The target is a thioesterase domain-containing protein from Erysipelotrichales. Its binding site lies mainly across a set of beta strands, with neighbouring loops contributing.

Target sequence: MKQRLFEERLQYFLTQRMTDEGTINAMMDMKLVSADYEDKTVILEFPVCTWQMNPAGSLHGGMIATALDITMGCIAYISSEAVFTPTIQMAVNFVGGVKQGDCLVVEGICDHDGSRMAQTRAVAKVKSSGKVVATAIGSYVMNTKK

The binder is a 66-residue minibinder that meets this site with two helices.

Starting binder sequence: SRLSPSSRLSRREWLERHKEQAAQLLAALEALADDDDDDGDFDPEAMIEDLKDYQRYLDEALKEEQ

Every structure and binding outcome described here is computed rather than measured. Each candidate is made from the running best, initially the starting design, and compared with it.

## Candidate 1

Does the Ser7Asn + Arg8Ile variant weaken or strengthen the binder's predicted association with the target?

Result: It does neither. In the binder's opening loop, Asn7 gives up serine's faint contact with target Val123, while Ile8 settles against target Val132, where arginine had no stable partner. The new hydrophobic contact brings no evident benefit, and neither replacement is kept.

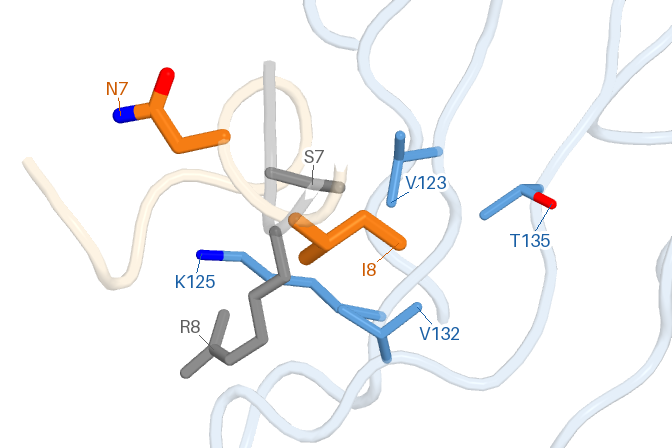
Ser7Asn + Arg8Ile near target Val123 and Val132, with old side chains in gray, new ones in orange and target residues in blue. The close-ups each come from a single predicted structure, whose polar contacts are dashed; the text goes by what most predictions agree on, which may be fewer bonds.

## Candidate 2

Would Leu25Met hurt the binder's modelled grip on the target?

Result: Yes, it is predicted to weaken binding. Leu25, in the binder's first helix, rests against target Ile88 and Gln89. Methionine keeps both and reaches target Met117, and binder Ser7 picks up target Val132, but the backbone hydrogen bond between binder Gln21 and target Gln89 disappears. The longer side chain may disturb how the helix sits.

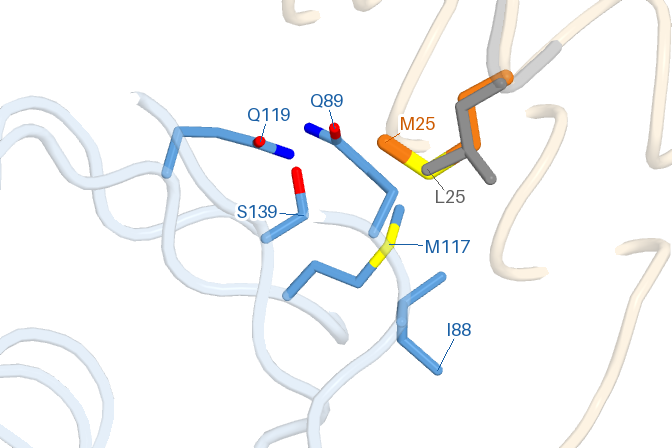
Leu25Met beside target Ile88, Gln89 and Met117.

## Candidate 3

Would swapping the running best for the Leu25Gln variant improve our predicted hit?

Result: No, it is a large computed setback. The binder no longer has a reliably predicted position on the target. A polar amide is probably a poor substitute for leucine against the hydrophobic side chain of target Ile88.

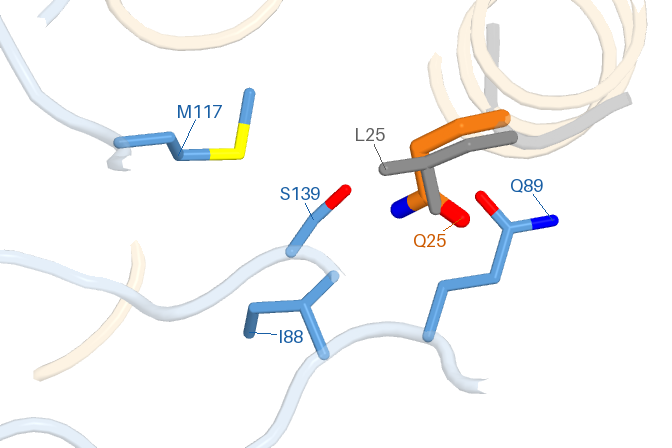
Leu25Gln beside target Ile88 and Gln89.

## Candidate 4

Does Gly40Glu + Asp50His gain or lose predicted affinity compared with the running best?

Result: It loses a great deal of predicted affinity, and no dependable complex emerges. Binder loop residue Gly40 only grazed target Lys145, whereas Asp50, in the second helix, hydrogen-bonded to the backbone of target Ser115, Arg116 and Met117. A small carboxylate suits a loop's backbone NH groups better than a histidine ring does. Losing it is the likelier cause, although neither replacement is tested alone.

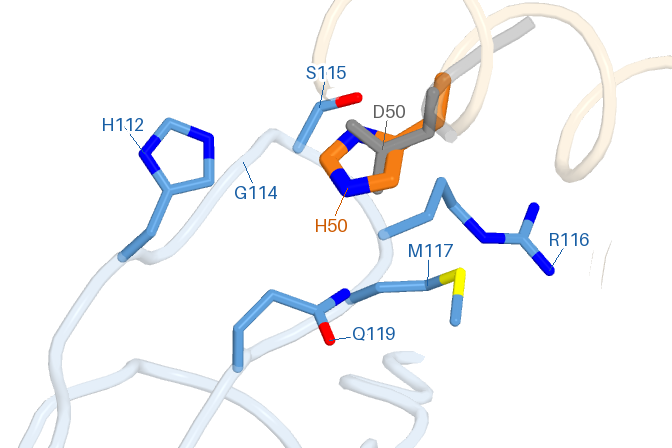
Asp50His beside target Ser115, Arg116 and Met117.

## Candidate 5

If you tried Arg17Lys in the binder, what outcome for binding would you anticipate?

Result: A predicted decline. Arg17, in the first helix, hydrogen-bonds to target Thr135 and lies against Ile137, whereas lysine merely brushes target Asn93 and Ile137. New contacts from binder Asp41 to target Asn143 and binder Phe42 to target Ile88 do not compensate. Since the charge is unchanged, arginine's reach and hydrogen-bonding geometry seem to matter.

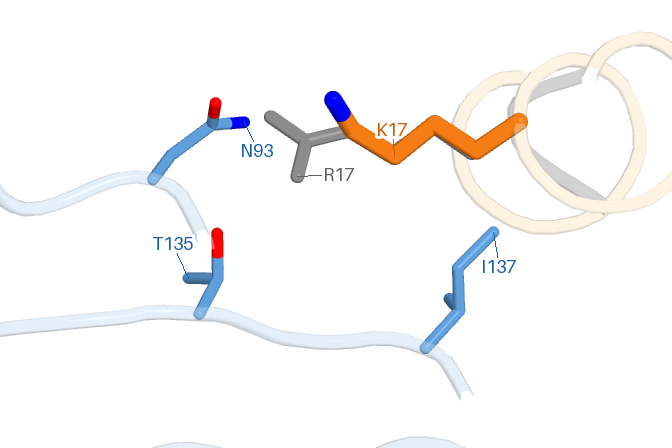
Arg17Lys near target Asn93, Thr135 and Ile137.

## Candidate 6

Does His18Tyr + Gln24Arg + Leu25Tyr outperform the running best at modelled binding?

Result: No, it is predicted to underperform. All three lie in the binder's first helix. Tyr18 keeps histidine's contacts and adds target Thr120 and Arg121, while Arg24 loses a glancing contact with target Gln89. Tyr25 still meets target Ile88 and Gln89, but binder Gln21 loses its backbone hydrogen bond to Gln89. That echoes Leu25Met, though this candidate cannot separate the three effects.

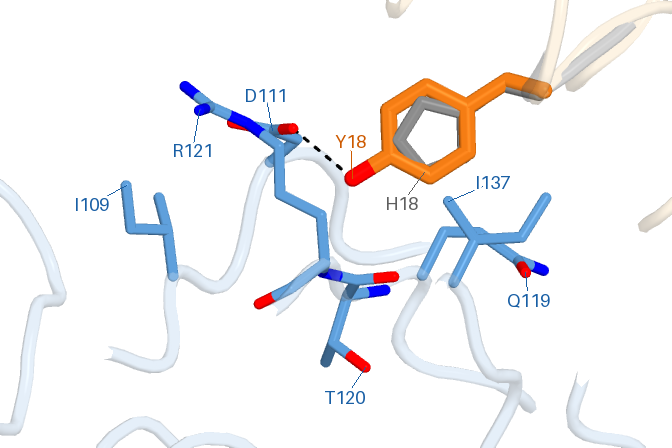
His18Tyr near target Asp111, Thr120 and Arg121.

## Candidate 7

Does His18Tyr alone weaken or strengthen the predicted association?

Result: It strengthens it in the model. Like histidine, tyrosine hydrogen-bonds to target Asp111 and lies against Asp111, Gln119 and Ile137. It also reaches target Thr120 and Arg121 and hydrogen-bonds to their backbone, plausibly thanks to its longer, hydroxyl-tipped side chain. Binder Asp41 gains a hydrogen bond to target Asn143 as well. His18Tyr is carried forward, and the previous decline now points to Gln24Arg, Leu25Tyr or both.

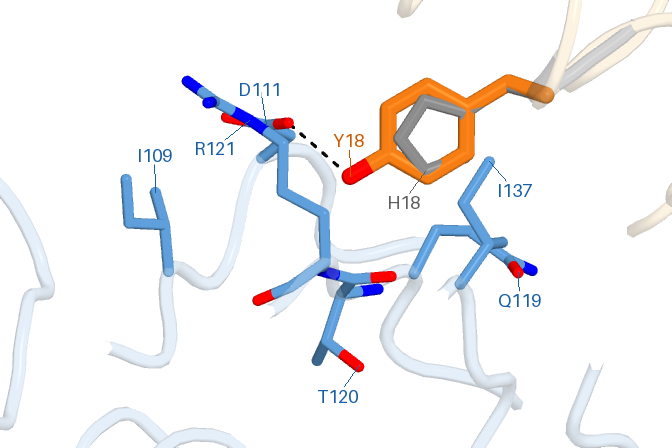
His18Tyr among target Asp111, Gln119, Thr120, Arg121 and Ile137.

## Candidate 8

Would Tyr57Thr hurt the binder's modelled grip?

Result: Yes, binding is expected to weaken. Tyr57, in the binder's second helix, leans on target His112, which threonine hardly reaches. Binder Asp50 also loses its packing against target Arg116. A broad aromatic ring probably covers the histidine in a way a short side chain cannot.

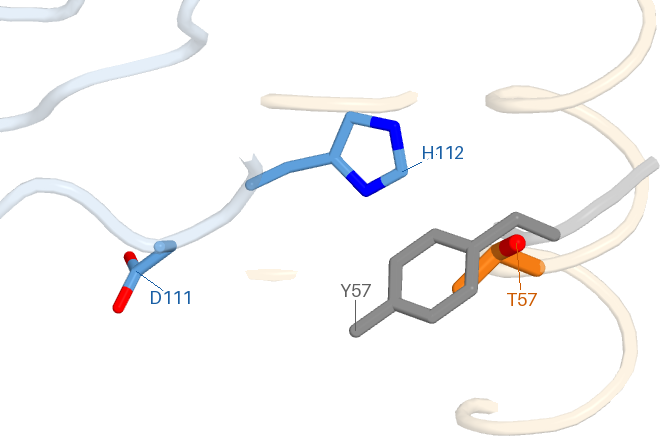
Tyr57Thr beside target Asp111 and His112.

## Candidate 9

Would swapping the running best for the Asp43Glu variant improve our predicted hit?

Result: No, it is computed to be a lateral change. Either acid in this binder loop forms a salt bridge with target Arg116, so the loop appears to accommodate the extra length. Asp43 stays.

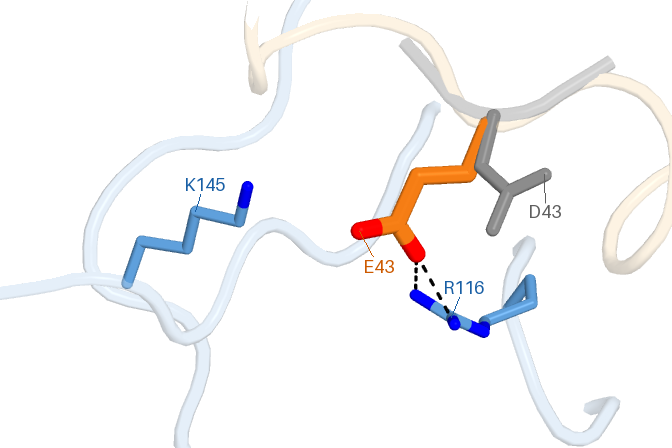
Asp43Glu near target Arg116 and Lys145.

## Candidate 10

Does Leu25Ala + Met47Gly gain or lose predicted affinity?

Result: Predicted affinity falls sharply, and the binder cannot be placed with confidence. Binder Leu25 covered target Ile88 and Gln89, while Met47, in the second helix, covered target Met117 and Val141. Both replacements remove hydrophobic surface, and glycine also tends to destabilize helices, so either or both could be responsible.

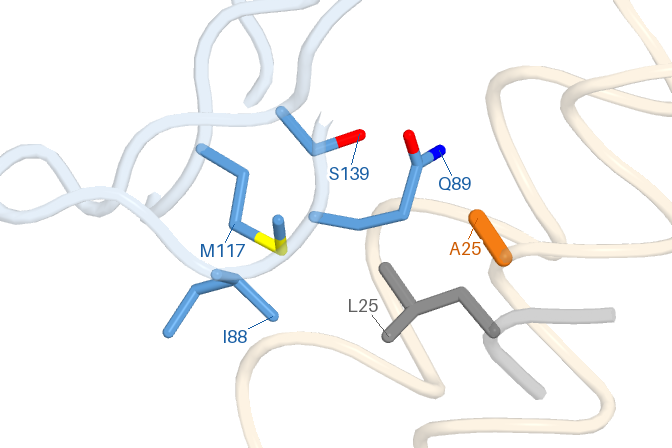
Leu25Ala near target Ile88, Gln89 and Met117.

## Candidate 11

If you tried Ser1His + Ser6Leu + Tyr18Phe, what would you anticipate for binding?

Result: A computed decline. Binder loop positions 1 and 6 have no lasting target contact before or after. Phe18 retains tyrosine's packing but loses the hydrogen bonds to target Asp111 and the backbone of Thr120 and Arg121. The missing hydroxyl is the likeliest explanation, though it is not isolated here.

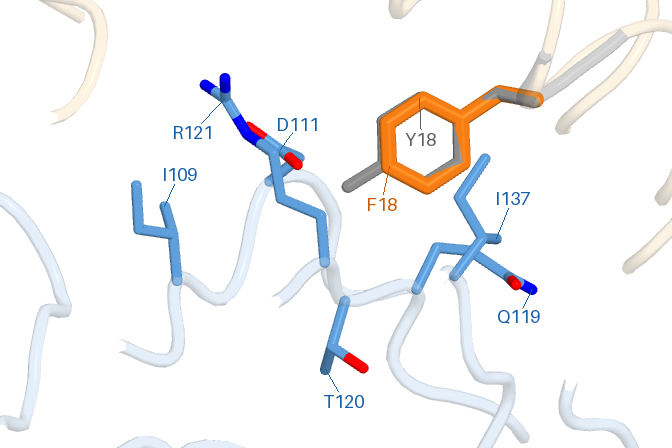
Tyr18Phe near target Asp111, Thr120 and Arg121.

## Candidate 12

Does Arg17Ile + Asp43Glu outperform the running best at modelled binding?

Result: No, it is predicted to underperform badly, with no trustworthy bound arrangement. Asp43Glu alone was neutral and kept its salt bridge to target Arg116, so suspicion falls on Arg17Ile. Isoleucine's short, nonpolar side chain cannot reproduce arginine's hydrogen bond to target Thr135.

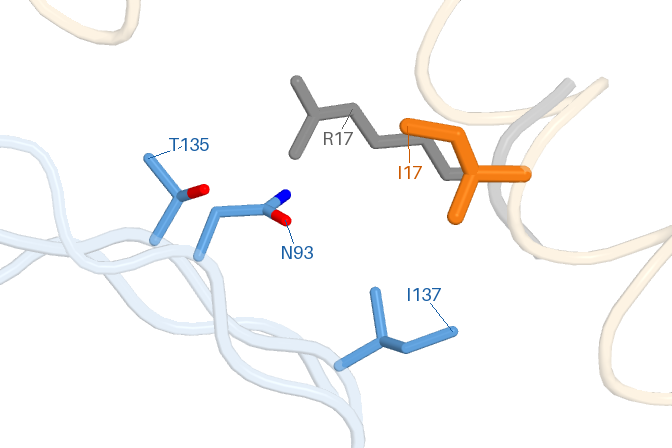
Arg17Ile near target Asn93, Thr135 and Ile137.

## Candidate 13

Does Tyr54Phe + Tyr57Trp weaken or strengthen the predicted association?

Result: It strengthens the modelled association. These second-helix positions keep their partners: Phe54 meets target His112 and Gln119, and Trp57 meets His112. Binder Gly40 gains a backbone hydrogen bond to target Arg116, while binder Tyr18 and Met47 stop packing against target Arg121 and Val141, respectively. A larger ring at 57 or a less polar one at 54 may fit the histidine better, but neither can be credited alone. Both are carried forward.

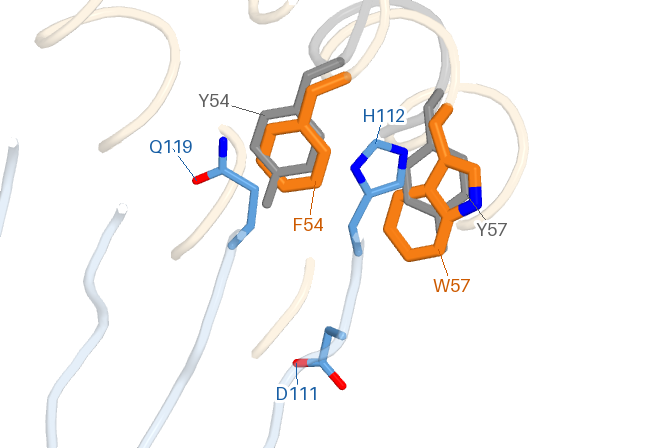
Tyr54Phe + Tyr57Trp beside target His112 and Gln119.

## Candidate 14

Would Gln21Ala + Ala28Arg + Met47Leu hurt the binder's modelled grip?

Result: No, it is predicted to improve it. In the first helix, Ala21 keeps the backbone hydrogen bond to target Gln89 but sheds glutamine's other bond to it and its packing against target Ala91 and Ile137. Binder position 28 has no stable partner either way. Leu47 keeps target Met117 and trades Ile88 for Arg116 and Val141. Binder Gly40 loses its bond to target Arg116, and binder Asp41 its packing against target Asn143.

The contacts do not clearly explain the gain, though leucine's fit or alanine's preference for helices might contribute. All three are carried forward.

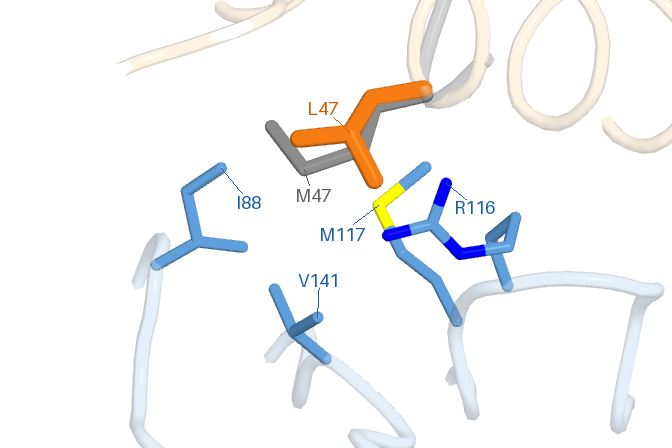
Met47Leu among target Ile88, Arg116, Met117 and Val141.

## Candidate 15

Would swapping the running best for Tyr18Leu + Leu29Gln + Trp57Phe improve our predicted hit?

Result: No, it is a major computed setback that leaves the binder's placement uncertain. Leu18 cannot make tyrosine's hydrogen bonds to target Asp111, Thr120 and Arg121. Gln29 puts a polar group where the first helix skimmed target Ile88, and Phe57 offers target His112 a smaller ring. Any of these could contribute.

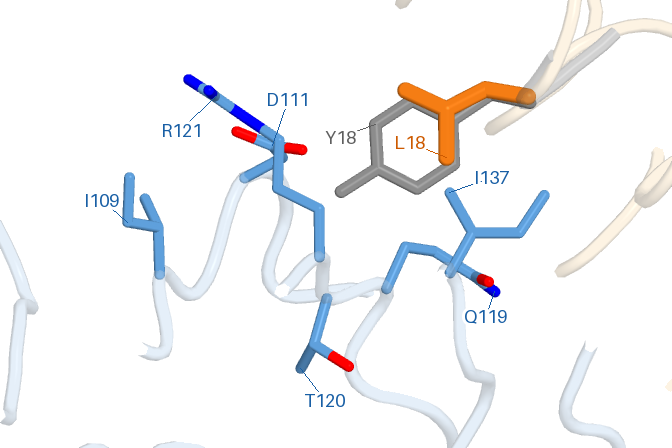
Tyr18Leu near target Asp111, Thr120 and Arg121.

## Candidate 16

Does Leu3Phe + Tyr18Glu gain or lose predicted affinity?

Result: It loses affinity in the model. Binder loop position 3 makes no persistent contact with either side chain. Glu18 still touches target Ile137 but loses tyrosine's hydrogen bonds and brings a negative charge close to target Asp111, which probably repels it. Elsewhere, binder Trp57 gains contact with target Asp111, and binder Leu47 leaves target Arg116.

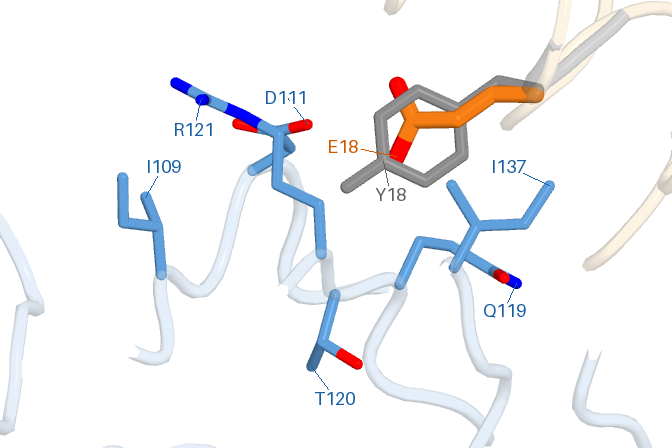
Tyr18Glu near target Asp111 and Ile137.

## Candidate 17

If you tried Arg17Gln + Leu25Lys, what would you anticipate for binding?

Result: A predicted decline. Binder Gln17 loses the hydrogen bond to target Thr135 and only skims Asn93 and Ile137. Lys25 leaves target Ile88 and hydrogen-bonds to Gln89 and Ser139, while binder Ala21 loses its backbone bond to target Gln89. The new polar contacts apparently do not repay the combined losses.

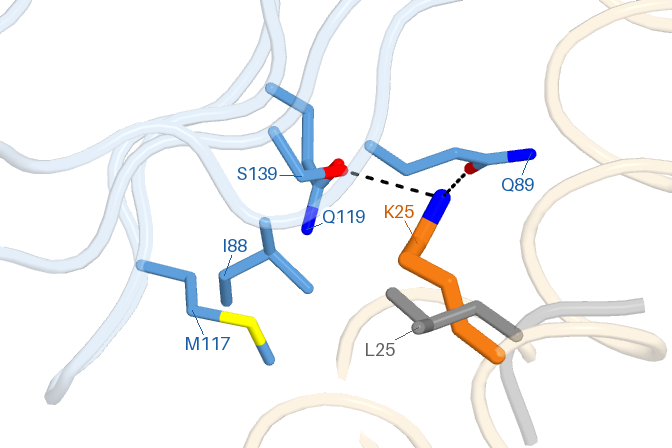
Leu25Lys near target Ile88, Gln89 and Ser139.

## Candidate 18

Does Leu3Phe alone outperform the running best at modelled binding?

Result: No, they are predicted to perform alike. Neither side chain at this binder loop position holds a contact with the target, so the added ring seems to have nothing to engage. Leu3 stays.

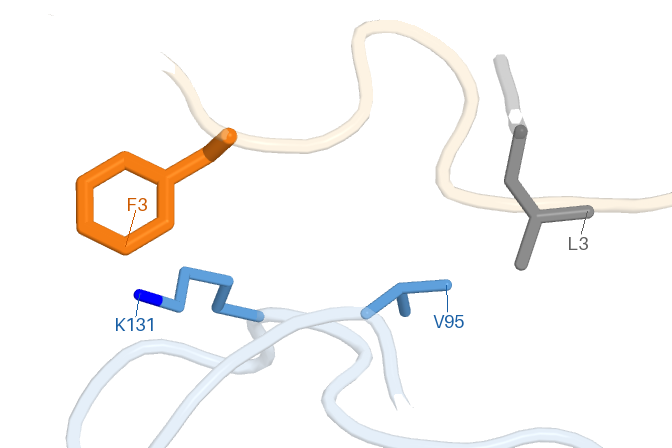
Leu3Phe near target Val95 and Lys131, with the old binder laid onto the new pose.

## Candidate 19

Does Tyr18Glu alone weaken or strengthen the predicted association?

Result: It weakens the modelled association. Glutamate lies against target Asp111 and Ile137, exchanging tyrosine's hydrogen bonds for a close approach of like charges. New contacts from binder Arg2 to target Ile43 and binder Trp57 to target Asp111 do not rescue it. With Leu3Phe neutral, this replacement is enough to account for the decline of candidate 16.

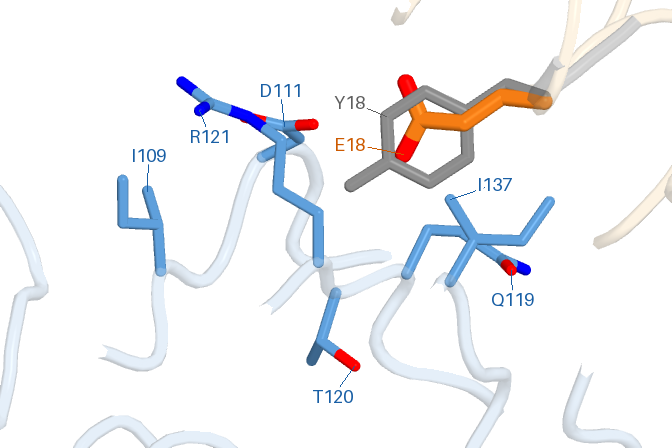
Tyr18Glu among target Asp111, Gln119 and Ile137.

## What the predictions favor

The best design overall is candidate 14, which carries His18Tyr + Gln21Ala + Ala28Arg + Met47Leu + Tyr54Phe + Tyr57Trp. Its predicted binding is far better than that of the starting design, and its interface is modelled with confidence.

Final binder sequence: SRLSPSSRLSRREWLERYKEAAAQLLARLEALADDDDDDGDFDPEALIEDLKDFQRWLDEALKEEQ

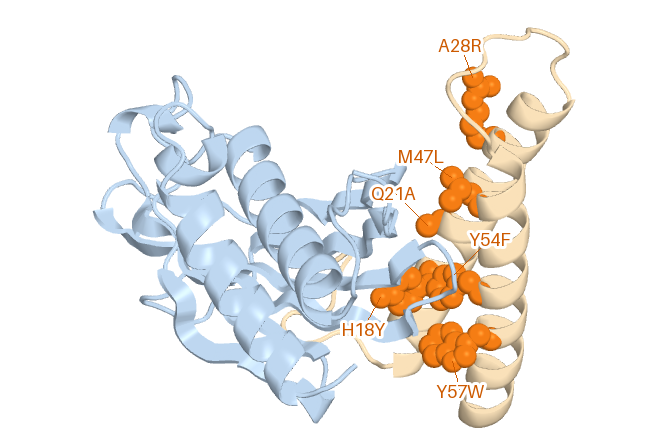
The whole final complex, with the target in pale blue, the binder in pale orange and side chains that differ from the start as orange spheres.

On the binder's first helix, the predictions favor tyrosine at 18, which combines ring packing with hydrogen bonds to target Asp111 and the backbone of Thr120 and Arg121. They favor arginine at 17 to reach target Thr135, and leucine at 25 against target Ile88 and Gln89. Binder Trp14, never varied, covers target Arg121, Val123, Thr135 and Ile137, while alanine suffices at binder position 21.

On the second helix, the favored design has aspartate at 50 to hold the backbone of target Ser115 to Met117, leucines at 47 and 51 against target Met117, and aromatic rings at 54 and 57 against target His112. Of these positions, only 57 is varied alone, and 51 is untested.

The predictions offer little reward for the loop replacements tried at binder positions 3, 7, 8 and 43. They argue against an acid or a missing hydroxyl at 18, a shorter side chain at 17, a polar or longer one at 25, and a small one at 57. Less directly, they also discourage stripping hydrophobic bulk from 25 and 47 or giving up the carboxylate at 50.